How does a small protein hold on to a long surface rich in methionine and leucine? Such side chains are oily and flexible, and they offer little of the directional guidance that hydrogen bonds provide. That was the problem posed by a largely helical site on a DUF2059 domain-containing protein from Chromobacterium.

The target sequence was: MLAAGLCAALFHAGPALAAEDSVAAAKALLQSMRYDEMIVQSMQQMESTMQQQMEQQLWQTLPDCAETPDCKSKASALLQQVLKTQQDYFRSPETRKLMNEMQVQALSKNFSVAEIHEMNAFYQTPTGSKMLRLMPKIMAETGPLLMKDMGQRLLPKLKLQMDEFARQHSAR

The starting design, a 67-residue minibinder, was: MFEELIAFAEKVIAETPSDTEDGRIKKAIVRLAVKSLIEKGTFPRLFDELLFGPFVDFTEDGIKPRR

This is the structural model for those sequences.
């Protein structure tokens, strides 16, 4: 029968078809991983943790406003509006599509079809699947901790360096 | 590299007077908003490193297969 010959012909894709095969493989990988949903969920968990921190930072920046009820209410209302606008942007279908397309291009340009299939095979294993399920939680827990430590330990040192430079070069 | 966000915040801050309550509120919130966006913008890169890092090296030219 002729079925074996047709299967063999389908496996002889050229370099141009291999490049398009990499794009298709990257799309299939990200779809099977639910990549865009996983990223958005991780961001949402990070934002819910950060909201209390941002309010604390607002009152550190505006201590007089924090003690004035009308000012505090107005500033808090504006902060909540800004945070909601940011959340709506990252949850929007347009942003999710864009993030997916950027990652498809990055994967397809840097990996062969075989390498993308290897990634997909790993994430189909029980360990790979568990890693995908836990990744939003891990990122939501660890990302803010690093940003907080940088703010506490790194940024004050940089500020001192920049203030000293400006004082030496912008004397009155 | 969040040059456009930083430039936006710097422009808003430079154009906003500090001698009004609304001006001080606006300056404080634009700083927090841009900081929040930078943190959210860096989150996908950290996520990608955890998911794809075993298979790649991240370089200044892009993502490359691990040697």

Every structure and binding outcome here was predicted by computer, and none was measured. Each variant was built on the best design so far, the incumbent, and compared with it.

The first variant paired L46Y with F47D on the binder's second helix, which formed most of the interface. L46 had rested on target M139, and F47 among target Y35, M38, I39, M135 and M139. Predicted binding was essentially unchanged. Both new residues touched M139, and D47 hydrogen-bonded to target S42, perhaps offsetting the lost packing.

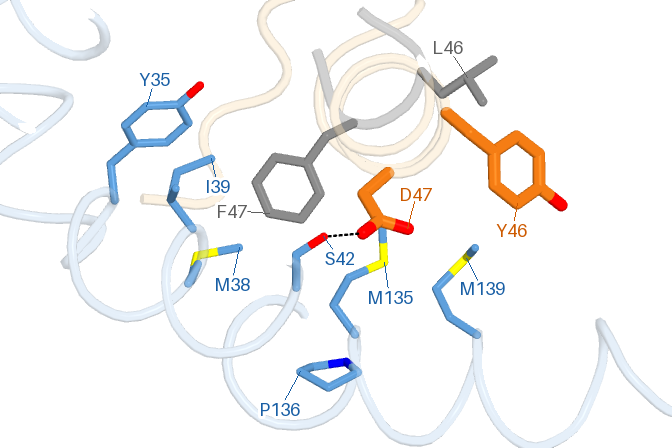
F47D and L46Y are shown with old side chains in gray, new ones in orange, and target residues, including S42 and M139, in blue. Only one of the repeated predictions is pictured each time, with dashes for its possible hydrogen bonds; the text goes by what most predictions agree on, which may be fewer bonds.

K35H replaced a binder lysine that hydrogen-bonded to target Q57. The variant ranked about level with the incumbent. Histidine found no lasting partner, suggesting that this bond was dispensable.

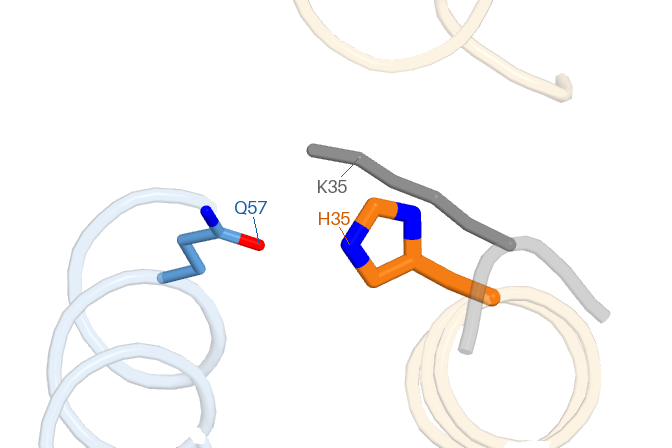
K35H is shown beside target Q57.

Next came E21A with L46I. Binder E21 had touched target C71 and formed a salt bridge with target K74, while L46 lay against M139. The pair was predicted to be tolerated. Isoleucine kept its contact, but alanine only grazed C71, so the salt bridge apparently mattered little, possibly because binder D22 also paired with K74.

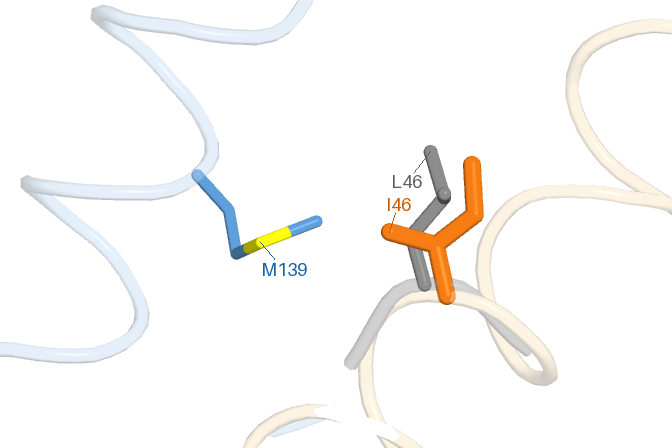
L46I is shown beside target M139.

F47V, on its own, removed the ring lying between target Y35, M38, I39, M135 and M139. The modelled interaction was about as strong as before. Valine still reached I39, M135 and M139, so an aromatic ring seemed unnecessary here.

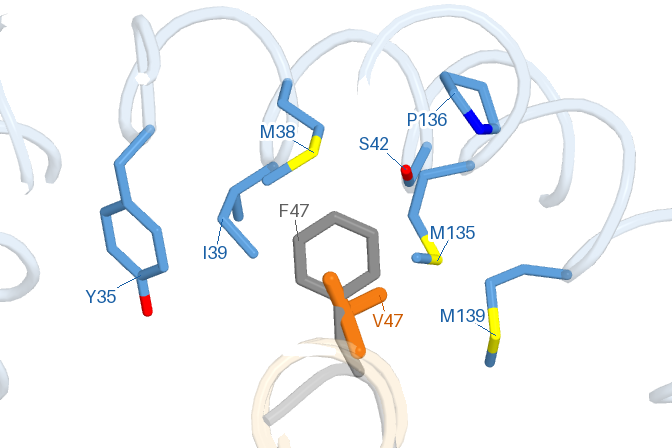
F47V is shown among target Y35, M38, I39, M135 and M139.

F47L then replaced the same ring, together with I29V, which shortened a side chain touching target A75, L78, L79 and V82. Predicted binding improved, and both substitutions were carried forward. V29 gave up A75, L47 lay against M38 and I39, and binder L32 and P44 picked up target M54 and M99, respectively. Smaller side chains may have let the helix settle differently, though other contacts were lost and neither substitution could be credited alone.

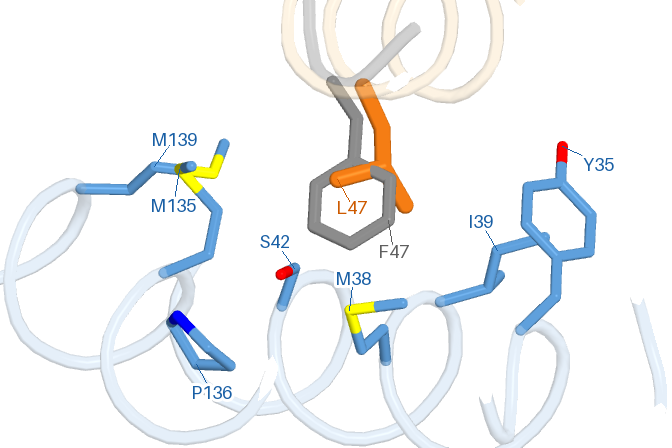
F47L is shown with target M38, I39 and their neighbours.

On this new incumbent, R24D was combined with F52I. Binder R24 had only brushed target L62, whereas F52 nestled against target M33, L107 and M119. The ranking hardly moved. D24 remained marginal, and I52 merely skimmed target Y123. New contacts from binder L32 to target L79 and from binder L47 to target M135 may have compensated.

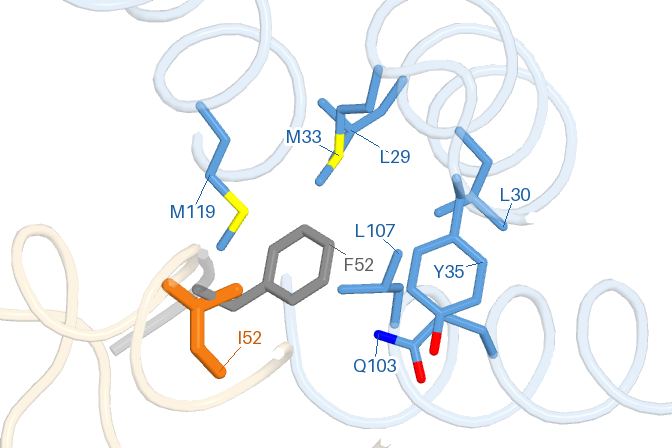
F52I is shown near target M33, L107 and M119.

I25Y and D61M followed. Binder I25 had fitted against target C65, C71, K74 and A75, while D61, in a loop, had no stable partner. This variant ranked worse. Tyrosine left both cysteines and reached target L78, and binder E21 lost its salt bridge and approached the like-charged target D70. Since M61 stayed out of contact, the bulky ring was the likelier cause.

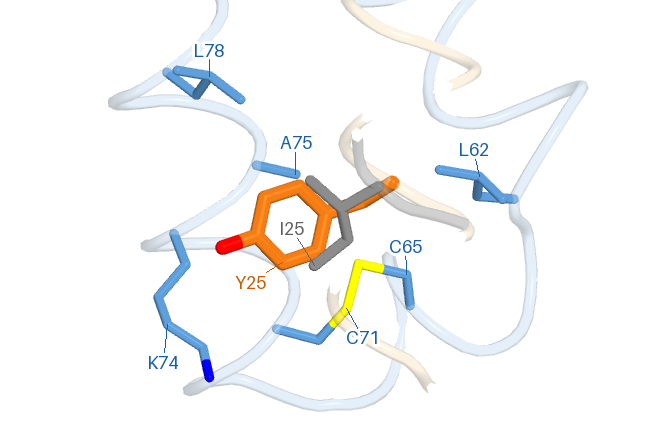
I25Y is shown with target C65, C71, K74, A75 and L78.

L46I returned, now with L51F. In the incumbent, L46 made no persistent contact, while L51 touched target M33 and M38 and had a backbone hydrogen bond with target Y123. Predicted binding stayed much the same. I46 reached target M139, and F51 added packing against target Y123, M131, L132 and M135. There was apparently room for a ring, but no reward for it.

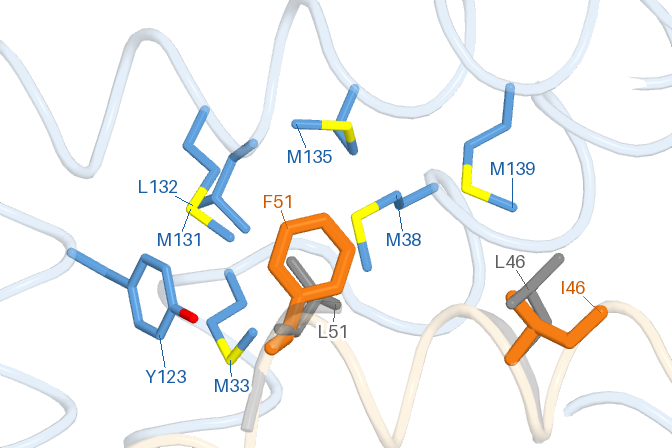
L51F and L46I are shown with target M33, M38, Y123, M131, L132, M135 and M139.

K40Y came with I63L. Binder K40 had lain along target M46, M50 and F90 and hydrogen-bonded to Q86; the loop residue I63 had no regular contact. These substitutions were predicted to be tolerated. Y40 met target M43, M50 and F90 without the hydrogen bond, perhaps an even trade, and L63 just grazed target N110.

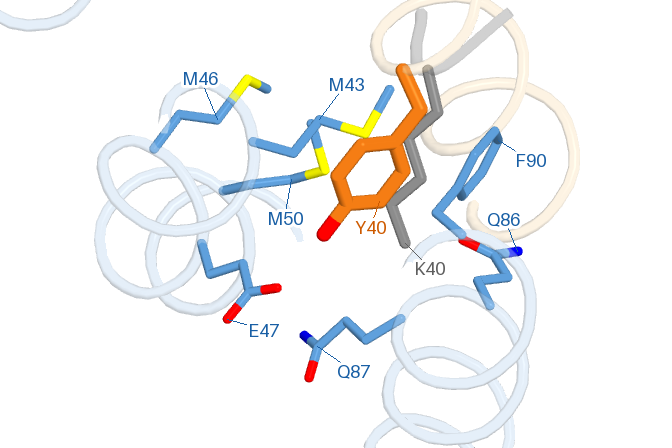
K40Y is shown among target M43, M46, M50, Q86 and F90.

E21M and D61S changed the glutamate beside target C71 and K74, and the loop aspartate that lacked a partner. The variant ranked alongside the incumbent. M21 kept C71 and lost the salt bridge, while binder R24 formed one with target D64, which may have balanced the loss.

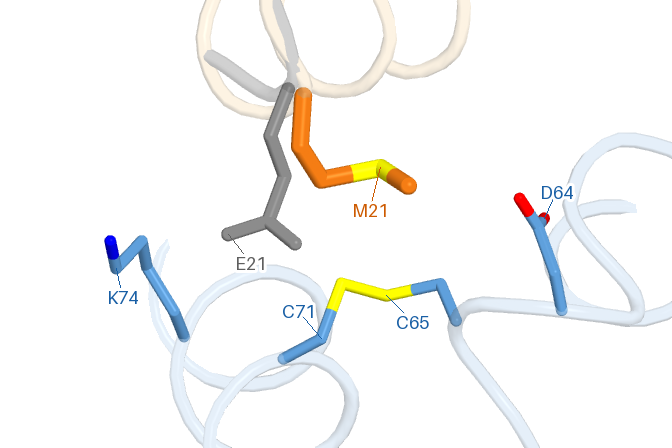
E21M is shown near target D64, C65, C71 and K74.

A9E altered the binder's first helix, where alanine had no sustained contact with the target. The modelled interaction got stronger, and this variant became the incumbent. E9 made no such contact either, and the only gain was binder L32 meeting target L79. The contacts did not really explain the result.

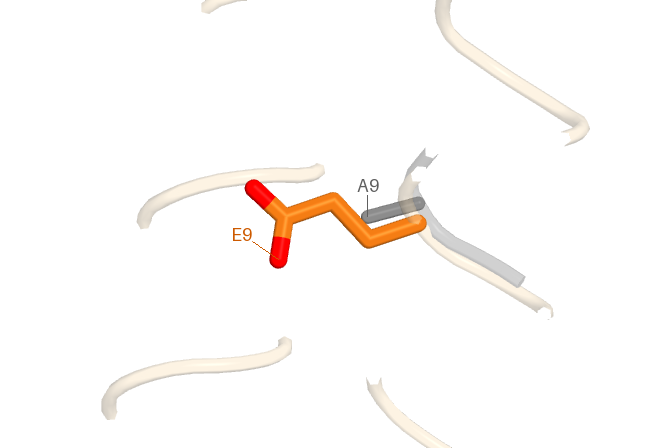
A9E is shown with no target residue close enough to draw.

E21Y was then paired with A33R. E21 still engaged target C71 and K74, and binder A33 had a backbone hydrogen bond with target Q86. The variant was predicted to bind far more weakly. Y21 retained only C71, while R33 kept the backbone bond and pressed against target V82. Because losing the salt bridge had been tolerated before, a long, charged side chain beside valine was a plausible culprit, although tyrosine could not be cleared.

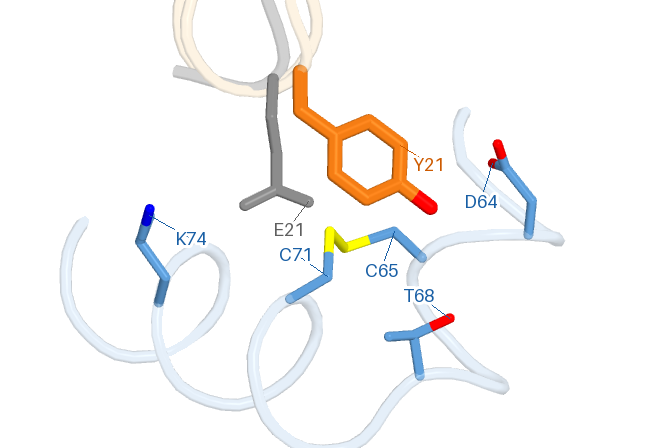
E21Y is shown with target C71, K74 and nearby residues.

A33E and F52N changed that same alanine by Q86, and the phenylalanine now touching target M33, Q103, L107 and M119. Predicted binding was reduced. The binder shifted, E33 met V82 while keeping the backbone bond, and N52 touched only target F111. Charge at position 33, polarity in the oily surroundings of position 52, or both could have been responsible.

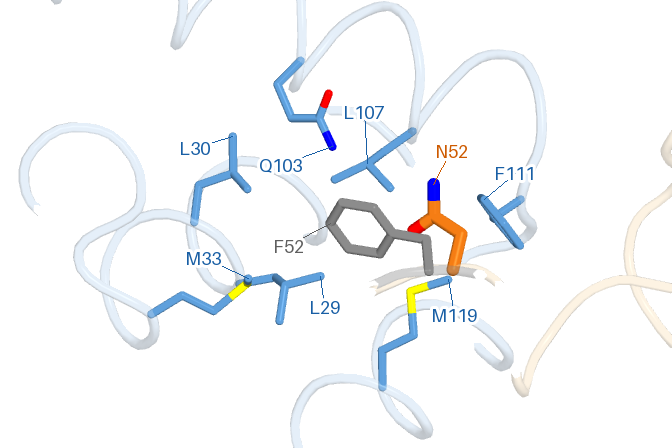
F52N is shown near target M33, Q103, L107, F111 and M119.

L37T and P44L came next. Binder L37 had leaned on target Q86 and F90, and P44 on target M99. The pair was predicted to be advantageous and entered the incumbent. The binder moved, with T37 hydrogen-bonding to Q86 and L44 spanning target I39, M43, F90 and M99. Leucine offers more hydrophobic surface than proline and restores a backbone NH to the helix, which may have helped, but its effect was not separated from threonine's.

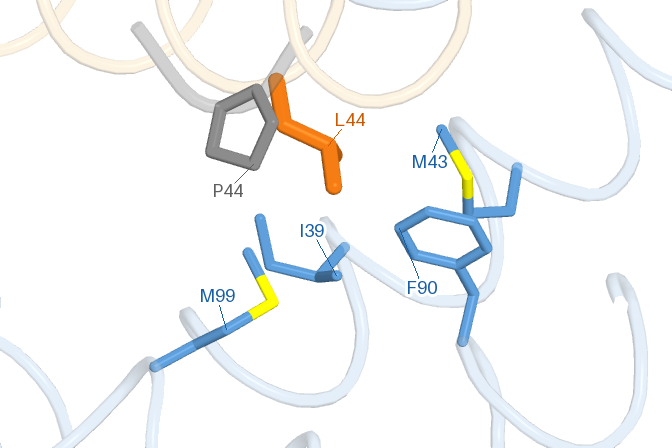
P44L is shown with target I39, M43, F90 and M99.

L44I and L47W then replaced that new leucine and the one lying against target M38, M135 and M139. There was no appreciable change in predicted binding. I44 lost I39, while tryptophan added target I39, S42 and P136, so packing may simply have been redistributed.

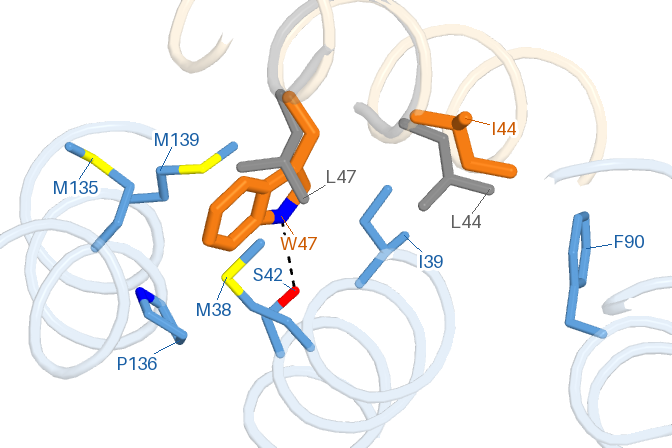
L47W and L44I are shown with target residues including M38, I39, F90, M99 and M135.

L32S and F43E replaced a leucine touching target Q57 and L58 and a phenylalanine touching target S42, M46 and M139. The modelled interaction got weaker. S32 hydrogen-bonded to the backbone of target M54, E43 kept only M46, and binder K35 lost its bond to Q57. Lost hydrophobic packing was the likely cost, at either position or both.

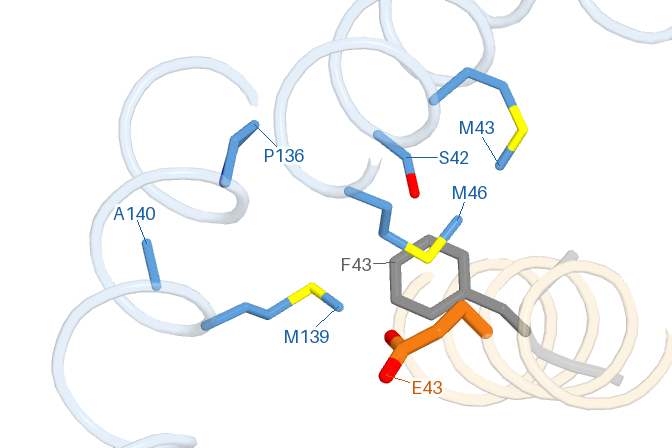
F43E is shown near target S42, M43, M46 and M139.

The best design overall therefore carried A9E, I29V, L37T, P44L and F47L. It ranked far better than the start, and its interface was predicted with confidence.

Its sequence was: MFEELIAFEEKVIAETPSDTEDGRIKKAVVRLAVKSTIEKGTFLRLLDELLFGPFVDFTEDGIKPRR

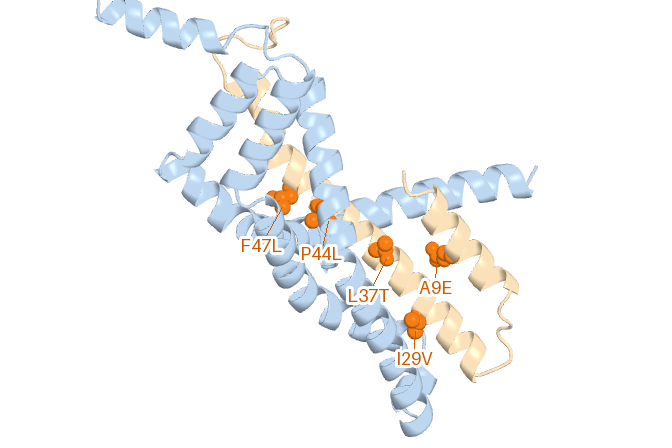
The whole final complex is shown with the target in pale blue, the binder in pale orange, and side chains that differ from the start as orange spheres.

So what did this target want? The predictions favored a long helical face of hydrophobic side chains. In the best design, binder I25, V29 and L32 covered the target from Q57 to V82, while F43, L44, L47, L50, L51, F52 and F55 lay along its methionine-rich surface. Between them, binder S36, T37 and K40 hydrogen-bonded to target Q86. The favored combinations were valine at 29 with leucine at 47, and threonine at 37 with leucine at 44; glutamate at 9 helped for unclear reasons.

Binder positions 46 and 47 accepted varied side chains, and larger rings at 47 or 51 brought no predicted gain. The predictions argued for keeping alanine at 33 and against a bulky ring at 25, charge at 33, or polar replacements at 32, 43 and 52, with the caution that each of those warnings came from paired substitutions.